The target is a DUF5072 domain-containing protein.

Target sequence: MLKKLSILDMHVALKNKIEANTHLKCIDNVGVNEPSPFTFLEIVGMTEKNTKTMYVDEYIIHVHVISEPSNSSIGHYANISSVQEALTEYIRLPDGFELFKQASSGLISNYIEKETNERHAVLGFIFNVSYGFKIKI

Starting nanobody, numbered sequentially along the chain: EVQLVESGGGLVKPGGSLRLSCAASGFLFRYYAMAWFRQAPGKEREFVSKINTGGSTEYADSVKGRFTISRDNAKNSLYLQMNSLRAEDTAVYYCARSKYVLSDVFAIWGQGTLVTVSS

Here is the predicted structure of the unmutated complex.
Amino acid sequence: MLKKLSILDMHVALKNKIEANTHLKCIDNVGVNEPSPFTFLEIVGMTEKNTKTMYVDEYIIHVHVISEPSNSSIGHYANISSVQEALTEYIRLPDGFELFKQASSGLISNYIEKETNERHAVLGFIFNVSYGFKIKI
Amino acid sequence: EVQLVESGGGLVKPGGSLRLSCAASGFLFRYYAMAWFRQAPGKEREFVSKINTGGSTEYADSVKGRFTISRDNAKNSLYLQMNSLRAEDTAVYYCARSKYVLSDVFAIWGQGTLVTVSS
Repeated sequence: MLKKLSILDMHVALKNKIEANTHLKCIDNVGVNEPSPFTFLEIVGMTEKNTKTMYVDEYIIHVHVISEPSNSSIGHYANISSVQEALTEYIRLPDGFELFKQASSGLISNYIEKETNERHAVLGFIFNVSYGFKIKI
Repeated sequence: EVQLVESGGGLVKPGGSLRLSCAASGFLFRYYAMAWFRQAPGKEREFVSKINTGGSTEYADSVKGRFTISRDNAKNSLYLQMNSLRAEDTAVYYCARSKYVLSDVFAIWGQGTLVTVSS
């Protein structure tokens, strides 16, 4: 039976890489009291990109970077850069899955939250995950 | 687990008022656009109102001036104040969350609360 990588497994792999390679916590669906700075992830797209020989899913991921309120944007851009750098490295997936393409889609959004004055950036990434090989008879 | 639980529905006379509540859990509520939709018997689900994270609001023409959407991010709660209710407002009202933070599409739904406007 050919199984796809679970959304949970993909989320955990990205969370662990961010937390290992940055000073930023990558939270999931925890409460409203998490102090900035932190990150969180959204899988905003998943499409089939099979080749002649491989079963492939393409994941479109948004990484949200939330930074402390500040009169200067320098700390926020440092947080953005650290996440971008962290996600250029190899990301290990569970057995049977291979991440063979990872690319930045750039800075999608960057604004100051009206209610909290926290700085909020959204970074785009594309990941291609092999989950099996086609059998030719 | 993402949950949206509506309450506050009931029977009310024409010209009356109701306040609907939606309790949200399992996600970072303050970062998502939220909305109310409604579905009358035998009809398609229709947009009522939405509120973004910055507090900007939008209303269907049929409810403008009568309904007020609001949110309380500290309580993870969405509200709909419904005034000057009419028979045509009778429907099941659904709380909705955007599919993801930057999406204009609402794809996460509560189970609904019934509002009946009748003499």

All structures and changes in binding described here were computed, and none was measured experimentally.

## Step 1: Y31F

Tyr31 in the nanobody's CDR1 lay against target Phe38, Phe40, Ile66, Glu113 and His120, and Y31F removed its hydroxyl. Predicted binding was stronger. Phe31 kept the same neighbours, which suggests that this largely nonpolar patch suited the ring better without a polar tip. The variant became the template, the design on which further substitutions were made.

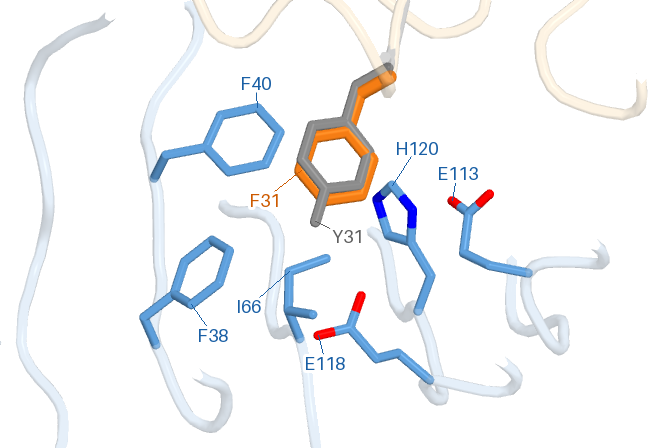
Y31F beside target Phe38, Phe40, Ile66 and His120, with the old side chain in gray, the new in orange and target residues in blue. In every panel, a dashed line is a polar contact in that particular model; the text goes by what most predictions agree on, which may be fewer bonds.

## Step 2: R30N

Arg30 in CDR1 formed a salt bridge with target Glu118. R30N replaced it with a short, neutral amide, and the variant scored far below the template. It could not be placed reliably on the target, but loss of the charge pair is a likely cause. Arg30 was retained.

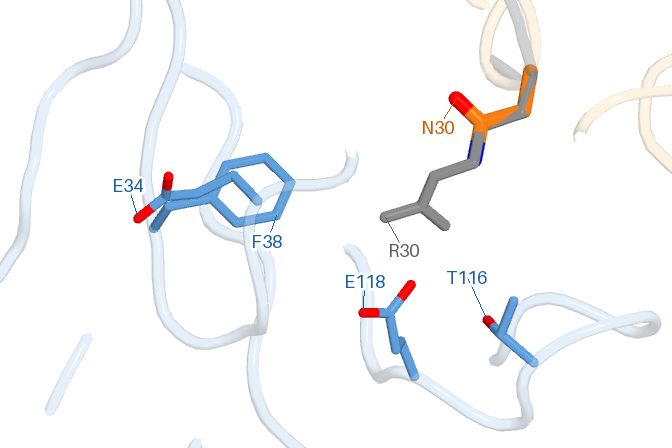
R30N overlaid on the template's pose, near target Glu34, Phe38, Thr116 and Glu118.

## Step 3: R30H

R30H exchanged the same arginine, the partner of target Glu118, for histidine. Predicted binding was much weaker, and the template stood. No dependable binding geometry emerged. Histidine is short and mostly uncharged at neutral pH, so, like asparagine, it probably lacked the reach and charge to pair with the glutamate.

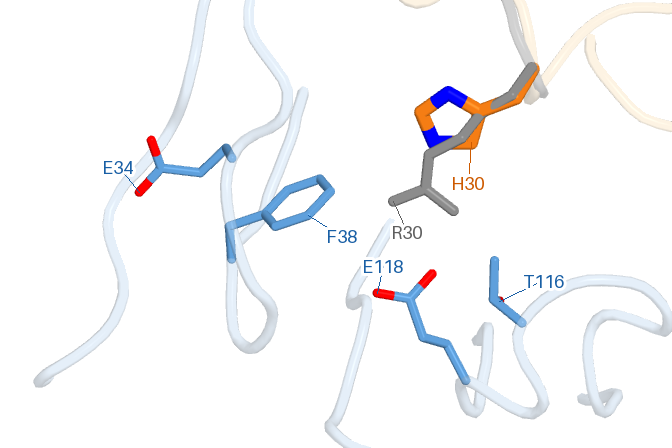
R30H superimposed on the template's pose, with target Glu34, Phe38, Thr116 and Glu118.

## Step 4: G26Q and T53P

Gly26 in CDR1 only grazed target Val30, as Thr53 in CDR2 did target Glu113. With G26Q and T53P together, the design scored about level with the template. Gln26 brushed target Asn29 and Val30, while Pro53 made no consistent contact. Both positions seemed peripheral, and neither substitution was kept.

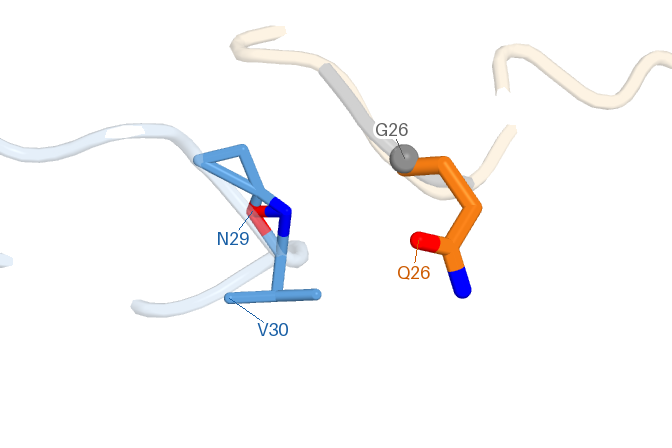
G26Q next to target Asn29 and Val30.

## Step 5: V101L and L102I

In CDR3, Val101 rested against target Phe40, Glu42 and His64, with a backbone hydrogen bond to Glu42, and Leu102 met target Ser109 and Val122. V101L lengthened the first side chain, and L102I moved the branch point of the second. The pair greatly weakened predicted binding and was dropped. The modelled placement was uncertain. Since both residues stayed hydrophobic, shape probably mattered, though either change could have been responsible.

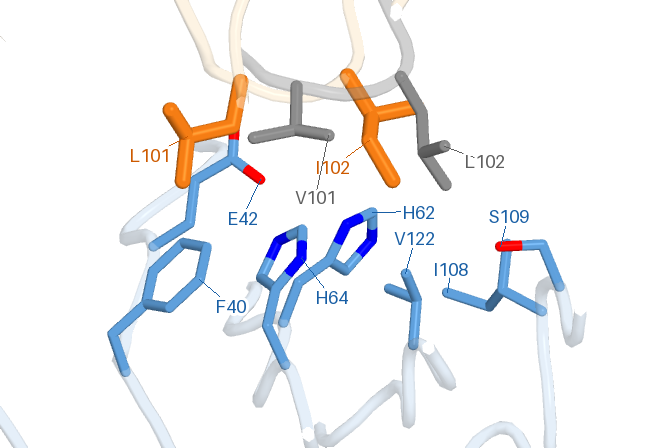
V101L and L102I among target Phe40, Glu42, His64, Ser109 and Val122.

## Step 6: R30N and V101K

This step combined R30N, at the salt bridge to target Glu118, with V101K, at the valine beside target Phe40, Glu42 and His64. The variant fell far below the template and was discarded. It had no well-defined orientation on the target. A partly buried lysine may be costly, but R30N had caused a large drop alone, so the lysine's effect could not be judged.

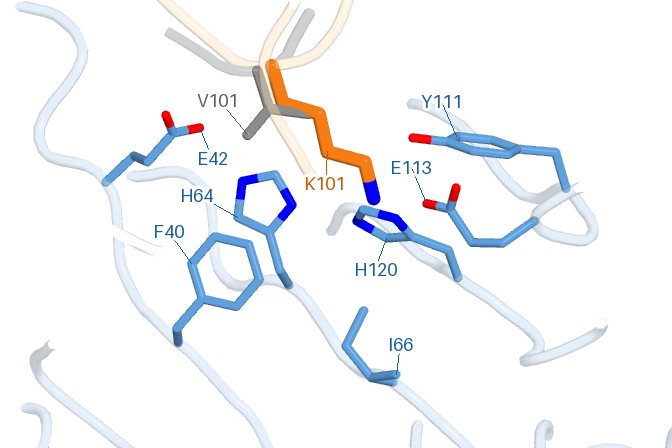
V101K laid onto the template's pose, near target Phe40, Glu42, His64 and His120.

## Step 7: F31G and Y100H

F31G deleted the CDR1 ring that sat among target Phe38, Phe40, Ile66, Glu113 and His120. Y100H put a smaller, more polar ring in place of Tyr100 in CDR3, which leaned on target Val44 and His62. Predicted binding was far weaker, leaving the template unchanged. The complex was too uncertain for contacts to be read. Lost packing at either site, or extra loop flexibility from glycine, could explain the result.

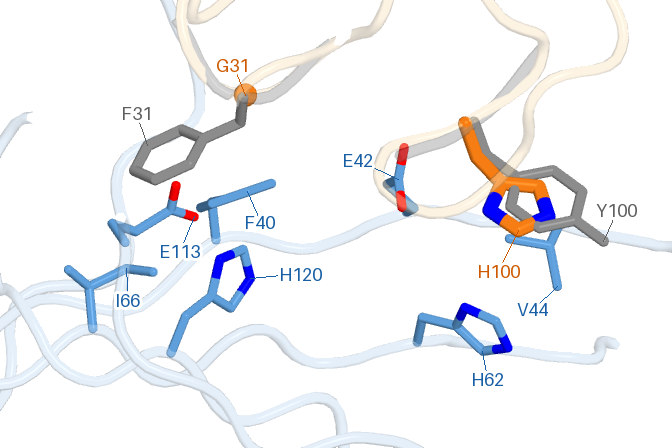
F31G and Y100H overlaid on the template's pose, with target Phe40, Val44, His62 and Ile66.

## Step 8: G26M

G26M added a long, flexible side chain where the nanobody's Gly26 had skimmed target Val30. Predicted binding was essentially unchanged, and glycine stayed. Met26 contacted target Asn29, while neighbouring Phe27 gained a backbone-to-backbone hydrogen bond with that residue and packing against target Ile27 and Asn33. Tyr100 in CDR3 lost target His62. The gains and the loss may have cancelled, or contacts at this edge may be worth little.

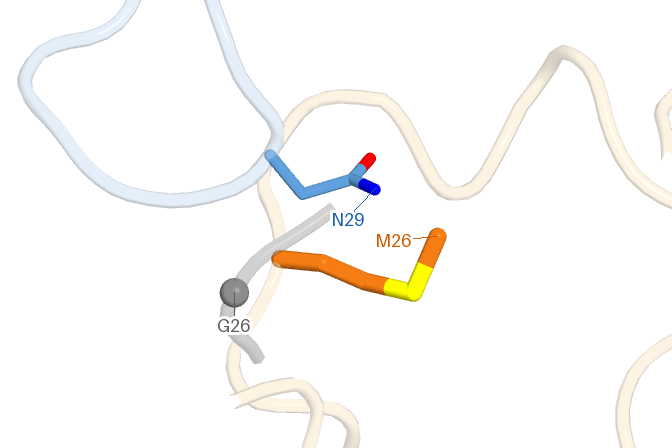
G26M beside target Asn29, with the template laid onto the variant's pose.

## Step 9: L102Y

L102Y placed a phenol ring where Leu102 of CDR3 touched target Ser109 and Val122. This single substitution scored far below the template and was set aside. No trustworthy arrangement of the complex was obtained, but a larger, rigid side chain plausibly fitted poorly in the space that leucine occupied.

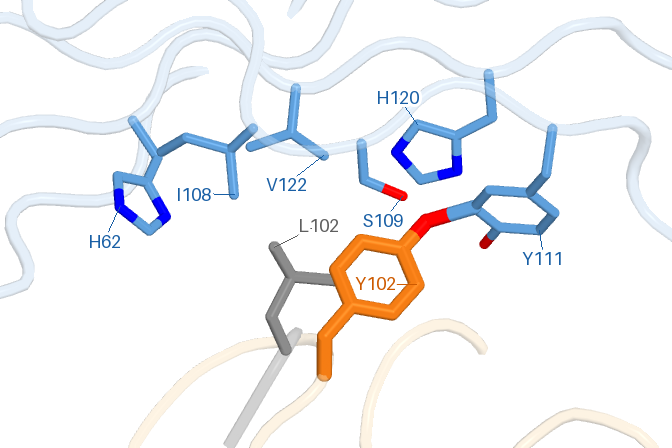
L102Y with target Ile108, Ser109, Tyr111 and Val122.

## Step 10: F31V

F31V substituted a small, branched hydrophobe for the CDR1 ring that contacted target Phe38, Phe40, Ile66, Glu113 and His120. Predicted binding weakened sharply, so Phe31 remained. Of those partners, Val31 reached only Phe40 and His120. Elsewhere, the nanobody's Leu28 gained target Phe38, its Tyr100 traded target His62 for Glu42, and its Tyr32 lost packing against that glutamate. Hydrophobicity alone was apparently insufficient, as it seemed to take a ring to span this patch.

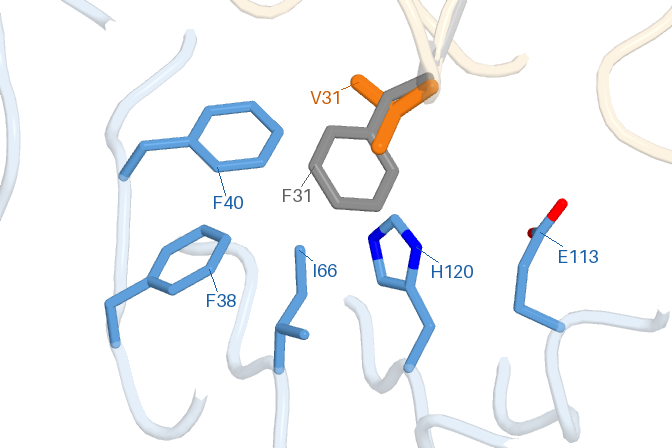
F31V amid target Phe38, Phe40, Ile66, Glu113 and His120.

## Step 11: N52D and G54Q

In CDR2, Asn52 had no persistent contact with the target, and Gly54 lay just within reach of target Lys114. The design carrying N52D and G54Q scored above the template and replaced it. Gln54 lay along Lys114 and hydrogen-bonded to its backbone, whereas Asp52 still had no regular partner. Glutamine's reach and amide group offer the likelier explanation, although neither substitution was tested alone.

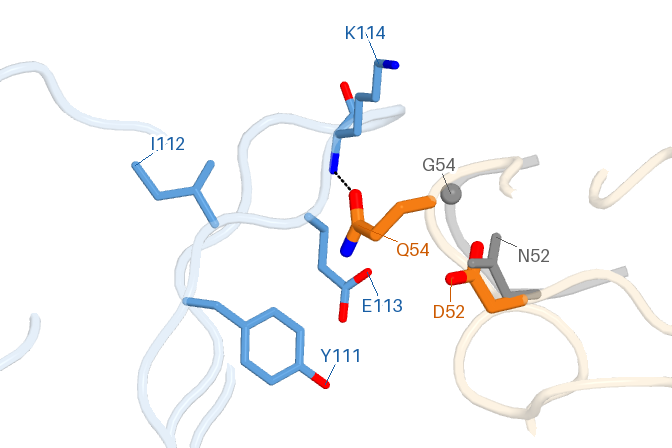
N52D and G54Q near target Tyr111, Ile112, Glu113 and Lys114.

## Step 12: L102W

On the new template, L102W introduced a bulky indole at the CDR3 leucine next to target Ser109 and Val122. The result was much weaker predicted binding, and leucine was kept. Trp102 held on to Ser109 but met target Tyr111 instead of Val122, and the nanobody's Tyr100 lost target His62. Like tyrosine, tryptophan seemed too large to fit without disturbing the loop.

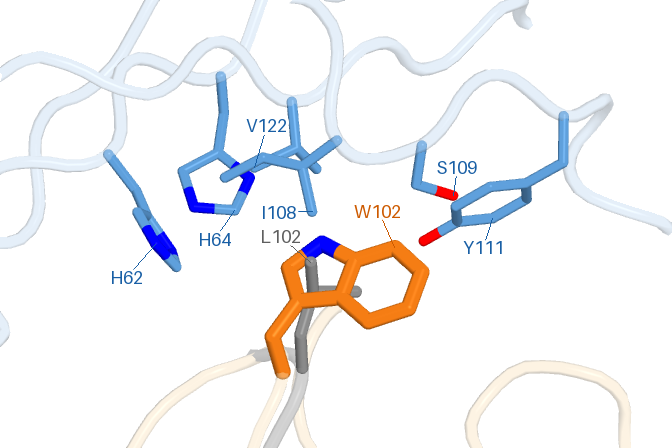
L102W with target His62, Ser109, Tyr111 and Val122.

## Step 13: F31N and V101F

F31N put a small polar residue at the CDR1 site facing target Phe38, Phe40 and Ile66, while V101F enlarged the CDR3 valine beside target Phe40, Glu42 and His64. Together they scored far below the template and were not adopted. How this variant would sit on the target was unresolved. Stripping nonpolar contact from one site and crowding the other may both have contributed.

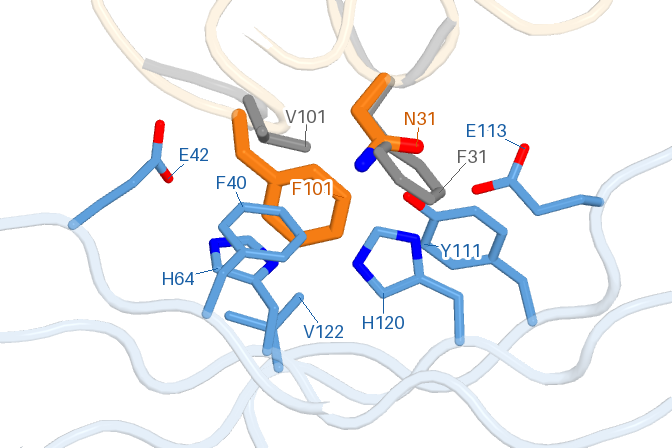
F31N and V101F superimposed on the template's pose, near target Phe40, Glu42, His64 and His120.

## Step 14: F27I and L102Y

F27I altered a CDR1 residue in marginal contact with target Val30, and L102Y again replaced the leucine against target Ser109 and Val122. Predicted binding was far weaker than for the template, which was retained. The nanobody's new Ile27 contacted the target's Ile27, Asn29, Val32 and Asn33. Tyr102 kept both of leucine's partners and added a hydrogen bond to Ser109. However, the nanobody's Leu28 lost target Ile27, and its Tyr100 exchanged target His62 for Glu42. The added contacts were a poor guide here, and L102Y, damaging alone, may account for the drop.

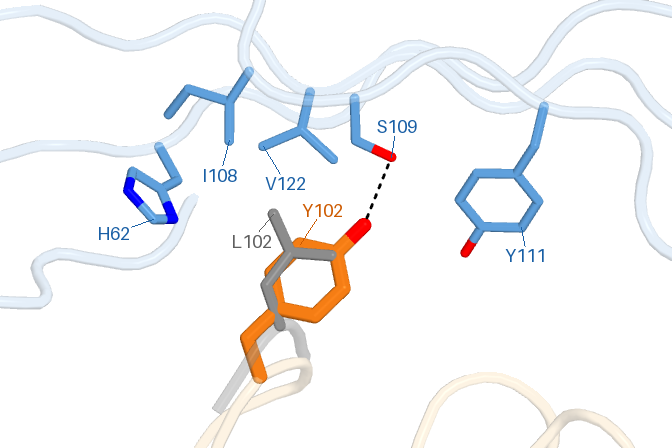
L102Y beside target His62, Ser109, Tyr111 and Val122.

## Step 15: F27M and L28V

Within CDR1, F27M changed the residue that brushed target Val30, and L28V shortened the leucine lying against target Ile27 and Phe40. The variant scored below the template and was not carried forward. Met27 made a backbone-to-backbone hydrogen bond with target Asn29, and Gln54 in CDR2 gained a hydrogen bond to target Glu113. Val28 touched target Asn29 in place of leucine's hydrophobic partners. That lost packing is a plausible cause, though the two substitutions were not separated.

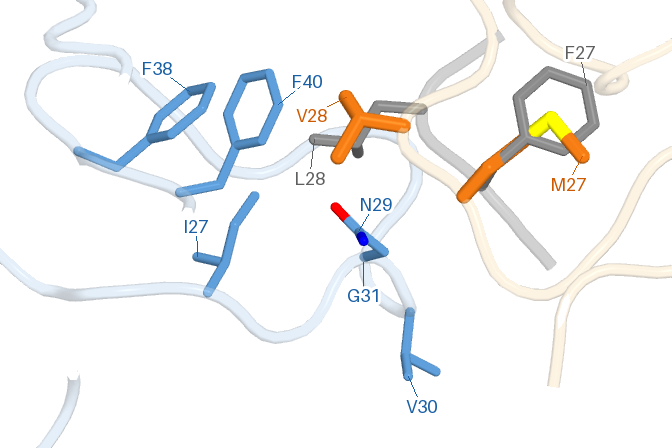
F27M and L28V with target Ile27, Asn29, Val30 and Phe40.

## Step 16: F31Y and L102R

F31Y restored the hydroxyl on the ring facing target Phe38, Phe40 and Ile66, and L102R brought a positive charge to the site beside target Ser109 and Val122. Predicted binding became much weaker, and the template stayed. The model gave no reliable placement. Tyrosine had already been less favorable at position 31, and a long, charged arginine next to a valine probably added to the cost.

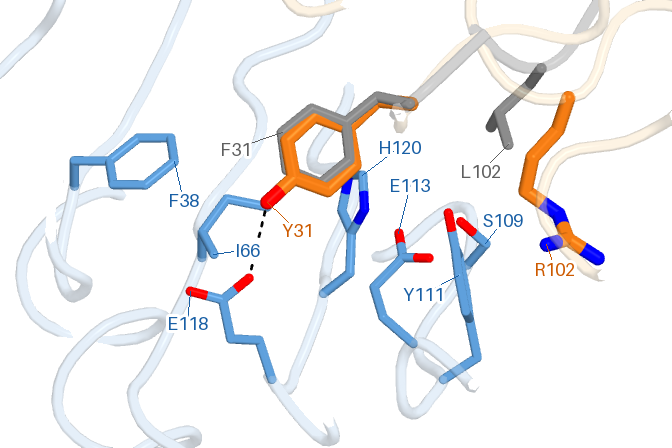
F31Y and L102R among target Phe38, Ile66, Ser109, Tyr111 and His120.

## Step 17: F27I and V101W

F27I, at the light CDR1 contact with target Val30, was paired with V101W, at the valine against target Phe40, Glu42 and His64. This design scored far below the template and was rejected. The nanobody's Ile27 still only grazed Val30. Trp101 preserved the backbone hydrogen bond and the His64 contact, but its other packing moved to target Ser109, Tyr111, His120 and Val122. Across the nanobody, Phe31 lost target Glu113, Tyr100 lost target His62, and Gln54 lost its hydrogen bond to target Lys114. The indole may have displaced the wider interface, although its effect was not isolated.

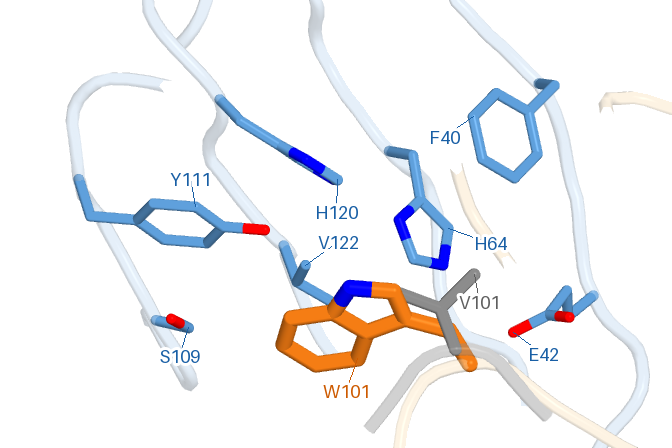
V101W with target Phe40, Glu42, His64, Tyr111 and His120.

## The resulting design

The best design was the template from step 11, carrying Y31F, N52D and G54Q. Its predicted binding was far stronger than that of the starting nanobody, and its interface was modelled with confidence.

Final sequence: EVQLVESGGGLVKPGGSLRLSCAASGFLFRFYAMAWFRQAPGKEREFVSKIDTQGSTEYADSVKGRFTISRDNAKNSLYLQMNSLRAEDTAVYYCARSKYVLSDVFAIWGQGTLVTVSS

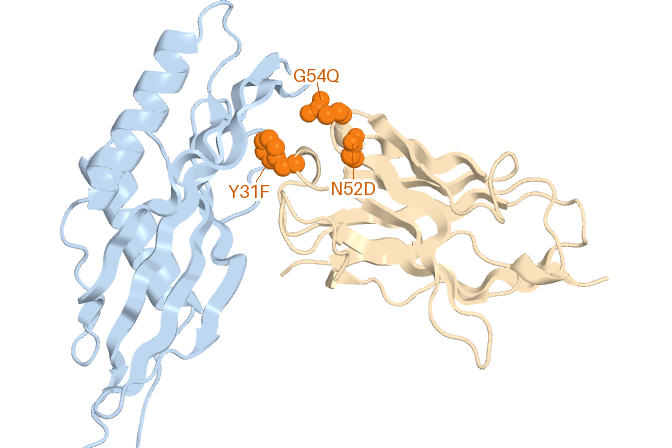
The whole final complex, with the target in pale blue, the nanobody in pale orange and the Y31F, N52D and G54Q side chains as orange spheres.

## What the predictions favor

In the binder's CDR1, the predictions favor phenylalanine at 31 to cover the patch around target Phe38, Phe40 and Ile66, arginine at 30 to reach target Glu118, and probably leucine at 28 against target Ile27 and Phe40. In CDR3, they favor compact aliphatic residues: valine at 101, with its backbone bonded to target Glu42, and leucine at 102 against target Ser109 and Val122. Tyr100 extends that loop's contact over target Val44 and His62, though positions 100 and 101 were changed only alongside others.

In CDR2, glutamine at 54, tested together with Asp52, is favored and reaches the backbone of target Lys114. The binder's Tyr32 and framework Asn73 hydrogen-bond to target Glu42 and Glu115, respectively, but were never varied.

The changes to avoid in the binder are short, uncharged residues at 30, loss of the ring at 31, aromatic bulk at 102 and, less certainly, added bulk at 101 or positive charge at 101 or 102. Extra contacts around target Asn29 brought no net predicted gain, so a close fit against the target's strands appears to matter more.